Designing a minibinder against a DUF1801 domain protein

The surface this binder covers is made of short helical stretches, nearby strands and the loops between them, and it mixes aromatic, aliphatic and charged side chains. It belongs to a DUF1801 domain-containing protein from a Chloroflexota bacterium. The binder is a helical miniprotein of 70 residues. Every structure and binding outcome here comes from computation, and none from experiment.

Target sequence: MADFAAVHERLRAILVPYFGSLSVTKDGPNGVAVEYPGLEGKPWGFVAATRLGKSYVSYYLMSVYAMPDLLDSISPELRRRMQGKSCFNFTKVDESLMAELEALTAAGMARRDEMLALARAAEARRR

Starting binder sequence: SITEEEKKEILNDIKLLRKSVESSIAYKILDKAEKIAKKTEDSKIYEKIKEILLDILEIGMKIMKKIIKQ

Co-folded model of the target and the binder:
Amino acid sequence: MADFAAVHERLRAILVPYFGSLSVTKDGPNGVAVEYPGLEGKPWGFVAATRLGKSYVSYYLMSVYAMPDLLDSISPELRRRMQGKSCFNFTKVDESLMAELEALTAAGMARRDEMLALARAAEARRR
Amino acid sequence: SITEEEKKEILNDIKLLRKSVESSIAYKILDKAEKIAKKTEDSKIYEKIKEILLDILEIGMKIMKKIIKQ
């Protein structure tokens, strides 16, 4: 079955609108990753990623890890897809949940100045 | 030393970052340090608290990126 490939392509589509403004550091059939320009490869530069796995397909969103108040408005259904503090797992395309992920991703991007300020504070502190 | 505006920004960052960090012994110690900083009006303690919270979050980010690359 190629159901996970379809799930992965749907999750990837959430990130495509940002490809012009973010650095696409990985884009293949098993995963996509986007990072803030100028912060590629750095921990705080990570924005979002997809990962095609054996048991589920994952969507990682760093904004909800650093700014967890973004999760206050998500449905119980989307919350139940979370593993840990930044990862959402899926085995099928549920368009209601995909629309929620799109809105959540956009909300995180709307707060990118907060994320970048934290990232720069983290980069500036050196021992 | 820092200005009052810089102190307000640091305190806002601490509030946000604390929501990201799970309850842990380090978090309880930082909460006590924050109370001391407020009582003594020592802005350098606030800066140190923010630095520690950022270090904790950065470790989690490094782990997360390692999982994604697998």

Each mutant carries one or more swaps in the binder, is built on the best design so far and is compared with it. The model cannot place the starting design on the target with confidence.

1. Q: What does K19Y+L57V do? Binder Lys19 is in helix 1 and Leu57 in helix 3, and neither has contacts that can be trusted. A: The mutant is predicted to bind worse, so the starting design stays. Its placement is also uncertain, which leaves no contacts to explain the result.

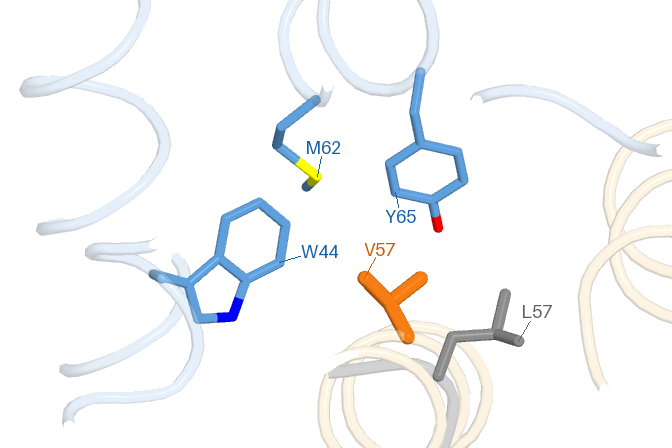
L57V near target Trp44, Met62 and Tyr65, with the designs superimposed; in close-ups the old side chain is gray, the new one orange and target residues blue. These views use one predicted model apiece and draw its polar contacts as dashes; only those that persist from model to model count as bonds in the text.

2. Q: How does M61F fare? Binder Met61, in helix 3, likewise has no known partners. A: Predicted affinity rises, and the swap is kept. The binder now has a definite position, with Phe61 nestled among target Pro43, Trp44, Met62, Tyr65 and Met115. A flat, rigid ring probably fills this hydrophobic patch better than flexible methionine does.

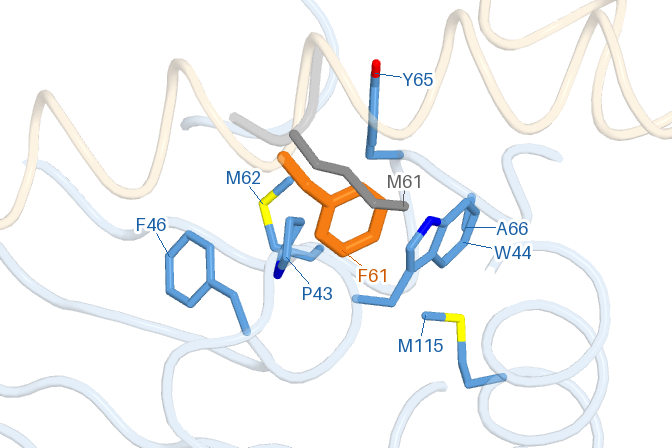
M61F among target Pro43, Trp44, Met62, Tyr65 and Met115.

3. Q: What comes of K19R+M64Q? Binder Lys19 lies against target Pro68 and forms a salt bridge with Asp72, while binder Met64, in helix 3, rests on target Phe46, Tyr60 and Met62. A: This is a predicted gain, and both swaps carry forward. Arg19 keeps the lysine's partners and adds hydrogen bonds to the target's Pro68 backbone and Lys85, the latter through a backbone group. Gln64 keeps the methionine's neighbors, and binder Leu16 and Glu22 also reach the target. Arginine's extra hydrogen bonding may be the reason, though neither swap is tested alone.

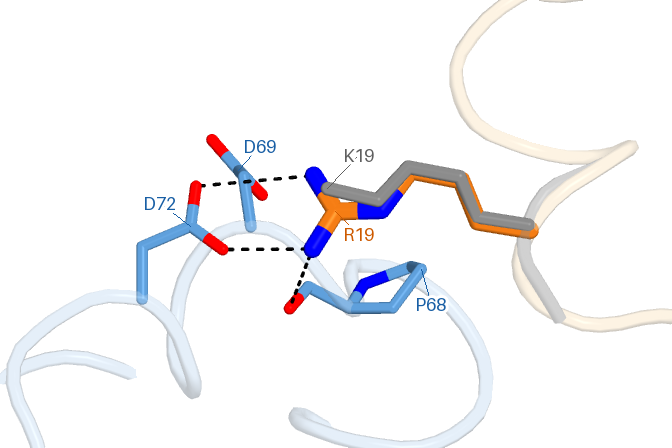
K19R beside target Pro68, Asp69 and Asp72.

4. Q: What is the effect of R19W? It puts a large aromatic ring in place of the binder arginine that links target Pro68, Asp72 and Lys85. A: Predicted affinity falls sharply, and Arg19 stays. The model can no longer settle on a binding position. Tryptophan cannot form the salt bridge, and its bulk may fit poorly where a slender charged chain lay.

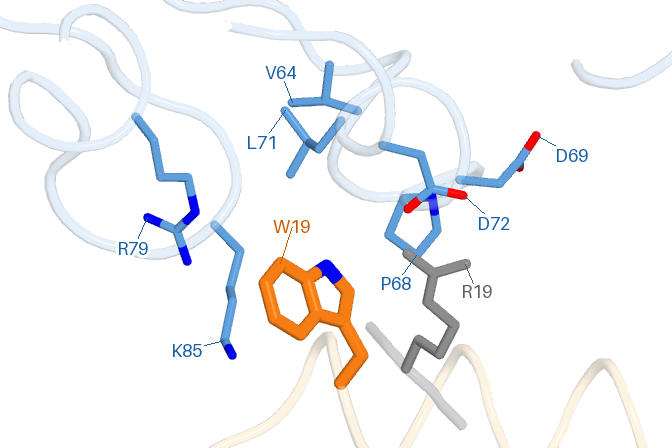
R19W near target Pro68, Asp72 and Lys85.

5. Q: How does D55F+E58M compare? In binder helix 3, Asp55 forms a salt bridge with target Arg125. Binder Glu58 touches target Pro43, hydrogen-bonds to Trp44 and pairs with Arg126. A: The mutant is predicted to bind better and becomes the best design so far. Both salt bridges are gone, and Phe55 only grazes target Arg125, but Met58 lies against target Trp44, Ala122 and Arg125. Binder Leu54, Leu57 and Phe61 also pick up contacts. Covering this area with nonpolar side chains seems to be worth more than exposed charge pairs, which compete with water.

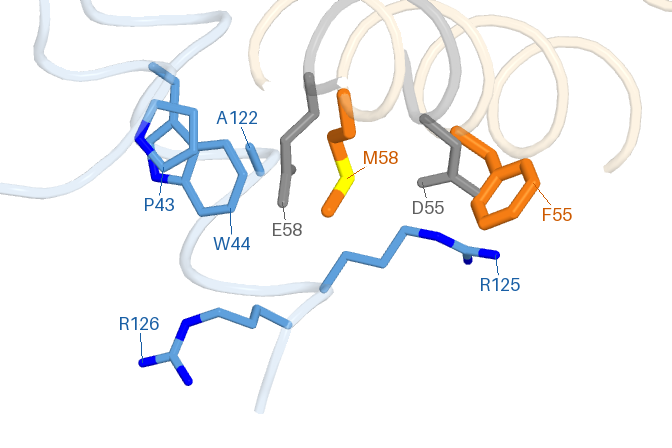
D55F+E58M beside target Trp44, Ala122, Arg125 and Arg126.

6. Q: What happens with E41K+K62F+K65Y? Binder Glu41 is in a loop with no lasting target contact. In helix 3, Lys62 rests on target Pro43 and Trp44, and binder Lys65 touches target Pro43 and hydrogen-bonds to the Gly41 backbone. A: By the model, this mutant is more likely to bind, so all three swaps are kept. Lys41 stays clear of the target, and Phe62 takes over the lysine's partners. Binder Tyr65 retains the hydrogen bond while spreading over target Gly41, Pro43 and Phe46, and binder Lys69 gains a salt bridge to target Glu35. Rings plausibly suit this proline and aromatic surface, but the credit cannot be divided.

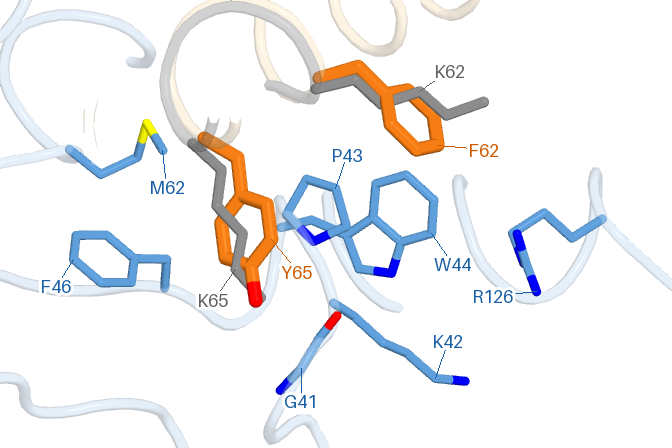
K62F+K65Y against target Gly41, Pro43, Trp44 and Phe46.

7. Q: Where does R19H+Q64D lead? Binder Arg19 holds target Pro68, Asp72 and Lys85, while binder Gln64 now leans on target Met62 and Tyr65 and hydrogen-bonds to Ser86. A: The result is a large predicted loss, and the mutant is dropped. No reliable complex emerges. Histidine is shorter than arginine and mostly uncharged, and aspartate brings a charge close to nonpolar neighbors, so either could be responsible.

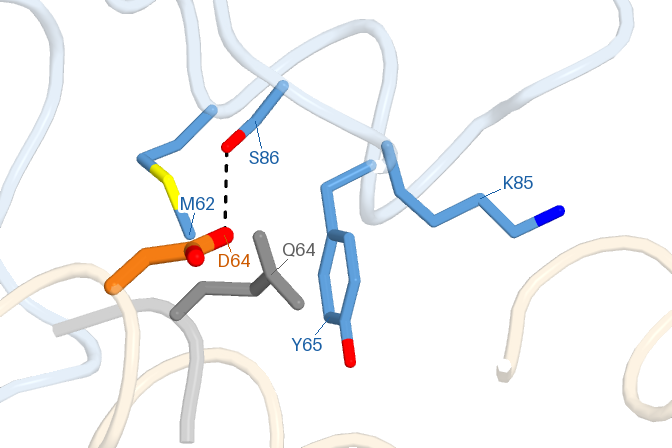
Q64D near target Met62, Tyr65 and Ser86.

8. Q: What does R19M+I68V change? Along with Arg19 and its link to target Asp72, it replaces binder Ile68, which sits in helix 3 against target Phe46 and Tyr60 and has a backbone hydrogen bond with Arg51. A: The mutant is predicted to bind far worse and is set aside. Met19 still touches target Pro68, but loses the hydrogen bond to it and the salt bridge. Val68 keeps both aromatic neighbors and adds target Ala49, while its backbone bond shifts to target Lys26. The missing charge at 19 is a likely cause, although valine may contribute.

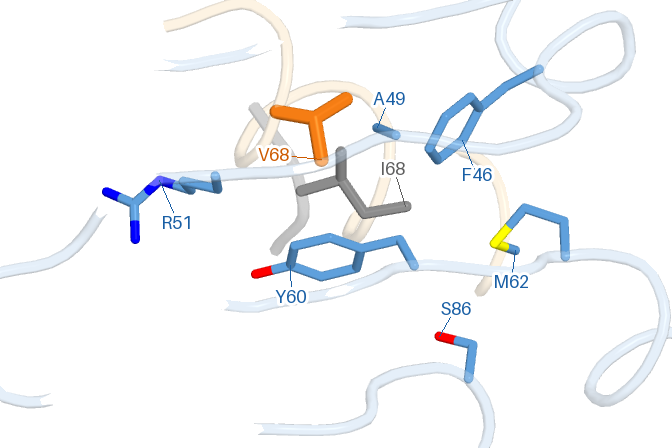
I68V near target Phe46, Ala49, Arg51 and Tyr60.

9. Q: How does A26D+E51D turn out? Binder Ala26, in helix 2, makes no regular contact with the target, and Glu51, in helix 3, just brushes target Arg125. A: Predicted affinity drops steeply, so neither swap is kept. Asp51 actually gains a salt bridge to target Arg125, and Asp26 remains off the interface. The contacts do not explain the loss. Aspartate is a poor helix former, so the cost may lie within the binder.

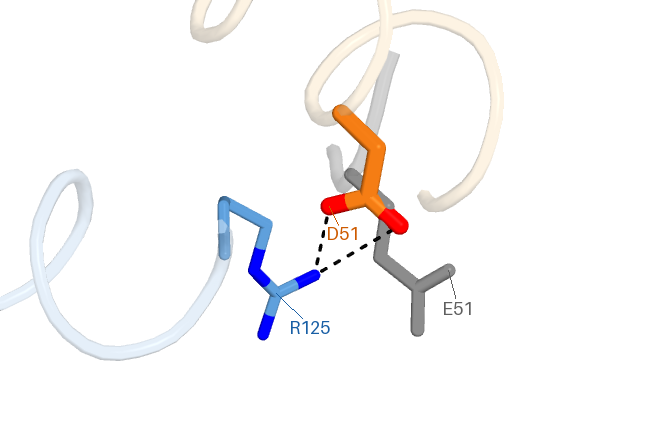
E51D beside target Arg125.

10. Q: And E51I+Q64E? Binder Glu51 is at the fringe of target Arg125, and binder Gln64 contacts target Met62, Tyr65 and Ser86. A: This mutant is less likely to bind, by the model, and is discarded. Ile51 settles against target Arg125, and Glu64 keeps the glutamine's partners, including the hydrogen bond. Nothing obvious is lost, though partly burying a charge at 64 could carry a penalty.

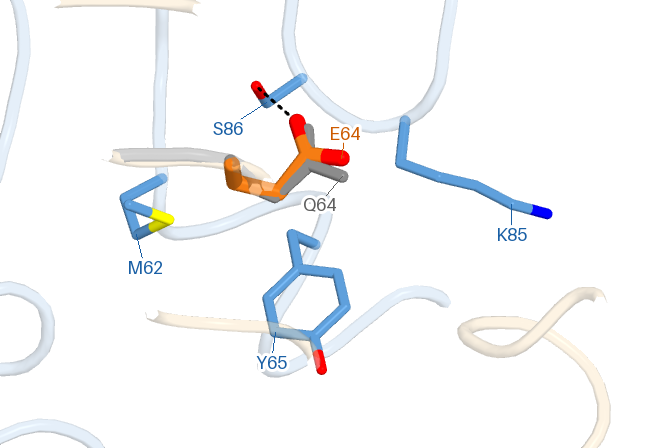
Q64E near target Met62, Tyr65 and Ser86.

11. Q: What follows from S23I? Binder Ser23 sits in the loop after helix 1 and has no consistent partner on the target. A: A large predicted loss follows, and serine stays. The binder's position becomes uncertain. With no direct contact to lose, one possibility is that a bulky, branched side chain distorts the turn between the helices.

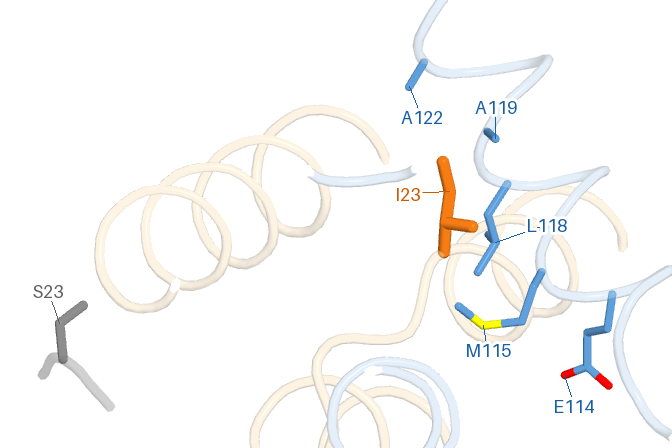
S23I with the designs superimposed, showing target Glu114, Met115 and Leu118.

12. Q: What about the charge reversals K32E+E51K? Binder Lys32, in helix 2, stays off the target, and binder Glu51 only skims target Arg125. A: Predicted affinity rises, and this becomes the best design so far. Glu32 is still off the interface, and Lys51 skims the same arginine despite their like charges. Target contacts offer no explanation, though the balance of charges within the binder might matter.

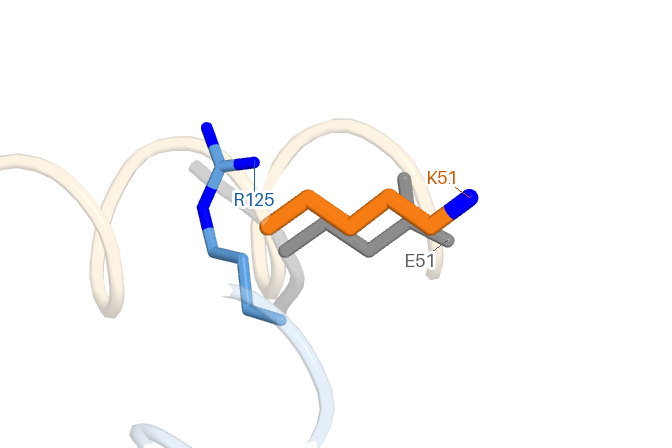
E51K beside target Arg125.

13. Q: How does G60M+F61Y do? In binder helix 3, Gly60 lightly touches target Tyr65, and Phe61 is surrounded by target Pro43, Trp44, Met62, Tyr65 and Ala66. A: By the model, the mutant is far less likely to bind, and it is dropped. It has no dependable placement. Methionine may crowd the target's Tyr65, or the new hydroxyl at 61 may lack a partner in the hydrophobic patch.

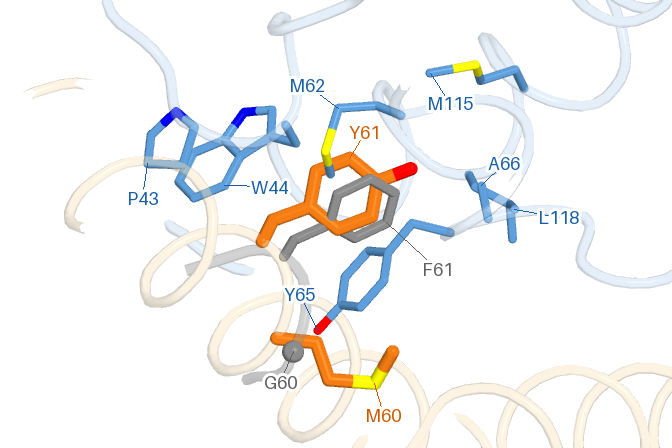
G60M+F61Y near target Pro43, Trp44, Met62, Tyr65 and Ala66.

14. Q: What does V21L do? Binder Val21, in the loop after helix 1, makes only glancing contact with target Lys85. A: Predicted affinity falls a long way, so valine remains. The model cannot dock the mutant with confidence. So light a contact hardly explains this, and valine's shape may instead help set the loop that follows binder Arg19 and Ser20.

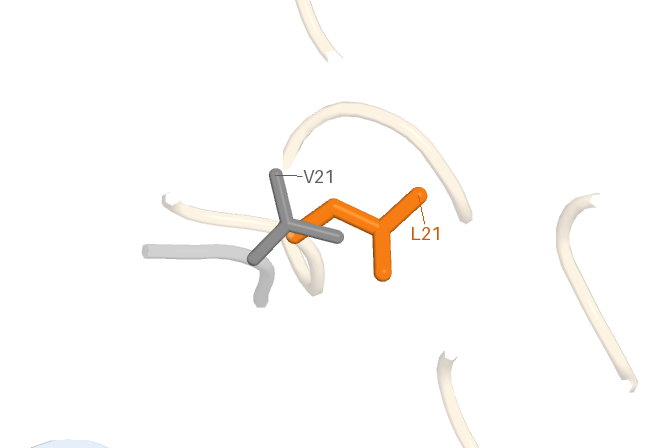
V21L with the designs superimposed and no target residue close enough to draw.

15. Q: What is the result of L54K? Binder Leu54, in helix 3, lies against target Ala121 and Arg125. A: It is a predicted loss, and leucine stays. Lys54 still touches target Ala121 but no longer Arg125, and the binder's Tyr65 and Ile67 also give up contacts. Leucine can cover the nonpolar stem of the arginine, whereas lysine is probably repelled by its charge.

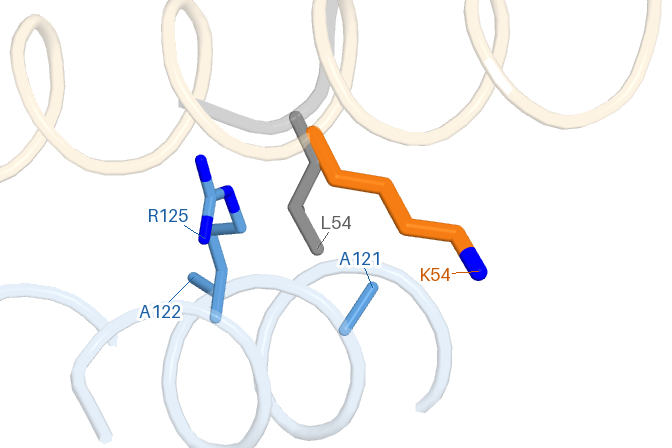
L54K near target Ala121, Ala122 and Arg125.

16. Q: How does R19L+F55V fare? Binder Arg19 links target Pro68, Asp72 and Lys85, and binder Phe55 now rests against target Arg125. A: The mutant is predicted to bind much worse and is not kept. Like methionine before it, Leu19 touches target Pro68 but lacks both the hydrogen bond to it and the salt bridge. Val55 hardly reaches target Arg125, and binder Leu16 slips off target Pro68 and Asp69. Both swaps may matter, but the result fits a need for positive charge at 19.

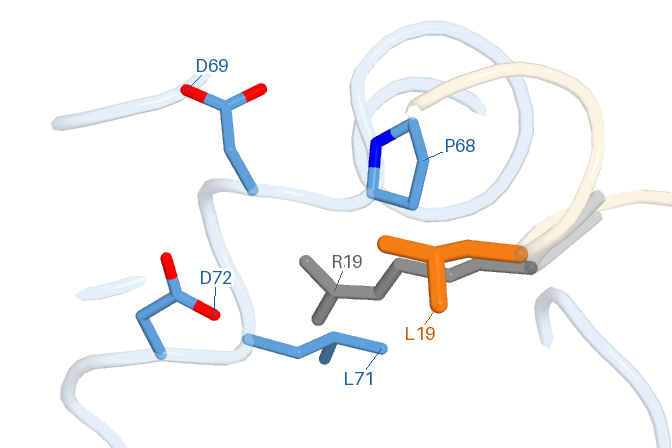
R19L beside target Pro68, Asp69 and Asp72.

17. Q: What happens with L16A+S20R? In binder helix 1, Leu16 covers target Pro68 and Asp69, while Ser20 touches target Tyr65 and hydrogen-bonds to its backbone. A: Predicted affinity falls sharply, and both swaps are dropped. Ala16 scarcely reaches target Pro68. Arg20 hydrogen-bonds to the backbone of target Tyr65 and Ala66, but binder Phe62 loses target Pro43 and Trp44. Alanine may leave a gap, or the long arginine may nudge helix 3 out of place.

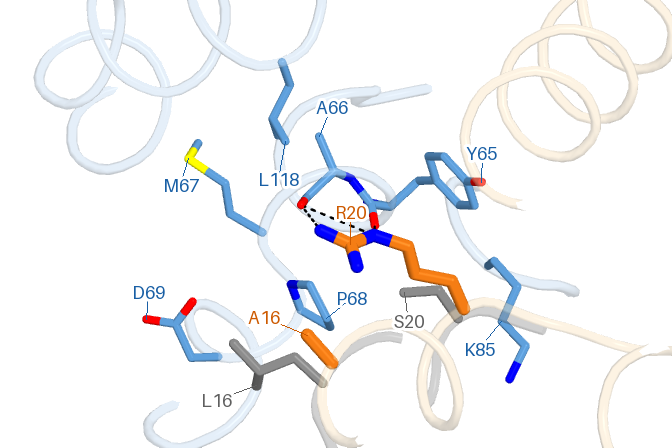
L16A+S20R near target Tyr65, Ala66, Pro68 and Asp69.

18. Q: How does G60V+F62Y compare? Binder Gly60 is just within reach of target Tyr65, and binder Phe62 lies over target Pro43 and Trp44. A: This is a large predicted loss, so the best design so far stands. No trustworthy complex forms in the model. As in mutant 13, a side chain at 60 may prevent close approach, but each time a tyrosine swap comes with it, so the cause is unresolved.

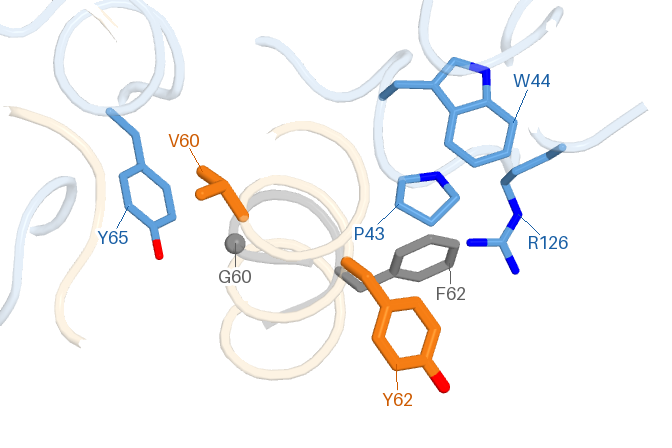
G60V+F62Y near target Pro43, Trp44 and Tyr65.

19. Q: What comes of F55P+M58D? Binder Phe55 leans on target Arg125, and binder Met58 touches target Trp44, Ala122 and Arg125. A: The mutant is far less likely to bind, by the model, and is discarded. Its position on the target is unresolved. Proline probably disrupts helix 3, which carries most of the interface, and aspartate puts a short, charged group where methionine covered nonpolar surface.

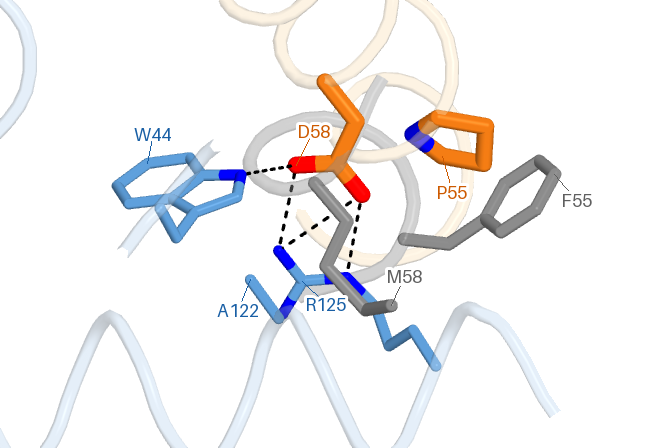
F55P+M58D near target Trp44, Ala122 and Arg125.

The best design overall is mutant 12, which carries K19R+K32E+E41K+E51K+D55F+E58M+M61F+K62F+M64Q+K65Y. It is predicted to bind far better than the start, and the model is confident of its interface.

Final binder sequence: SITEEEKKEILNDIKLLRRSVESSIAYKILDEAEKIAKKTKDSKIYEKIKKILLFILMIGFFIQYKIIKQ

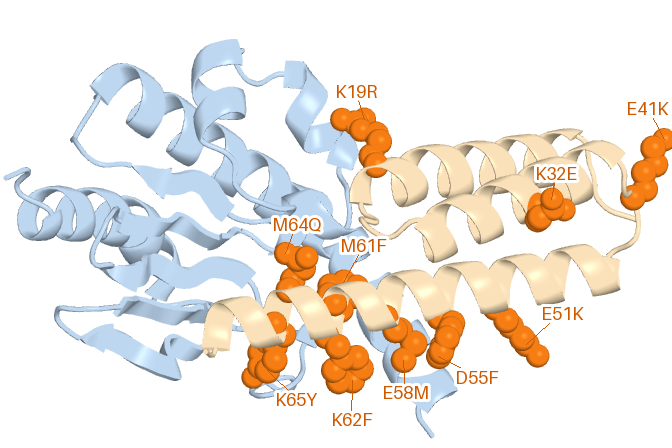
The whole final complex, with the target pale blue, the binder pale orange and the side chains that differ from the start as orange spheres.

What does this target want from a binder? The predictions favor a largely hydrophobic face on helix 3, centered on Phe61 in the patch around target Pro43, Trp44, Met62 and Tyr65. Binder Met58, Phe62 and Tyr65 extend that cover over the target's Trp44, Pro43 and Phe46, although these swaps are only tested in groups. Toward one end, nonpolar Leu54, Phe55 and Leu57 meet the target helix bearing Leu118, Ala121 and Arg125. Toward the other, neutral Gln64 hydrogen-bonds to target Ser86, binder Ile68 covers target Phe46 and Tyr60, and binder Lys69 pairs with target Glu35.

On helix 1, the predictions favor arginine at 19, long enough to pair with target Asp72 and hydrogen-bond to the Pro68 backbone. It is flanked by nonpolar Leu16 against target Pro68 and small Ser20 against target Tyr65.

The predictions argue against tryptophan at binder position 19, lysine at 54 and larger side chains at loop positions 21 and 23. Less certainly, since these swaps come with others, they disfavor other uncharged residues at 19, acids at 58 or 64, anything larger than glycine at 60, tyrosine at 61 or 62, and proline within helix 3. They also give little reason to chase salt bridges with target Arg125: the mutant that gives one up is a predicted gain, and the mutant that adds one is a large predicted loss.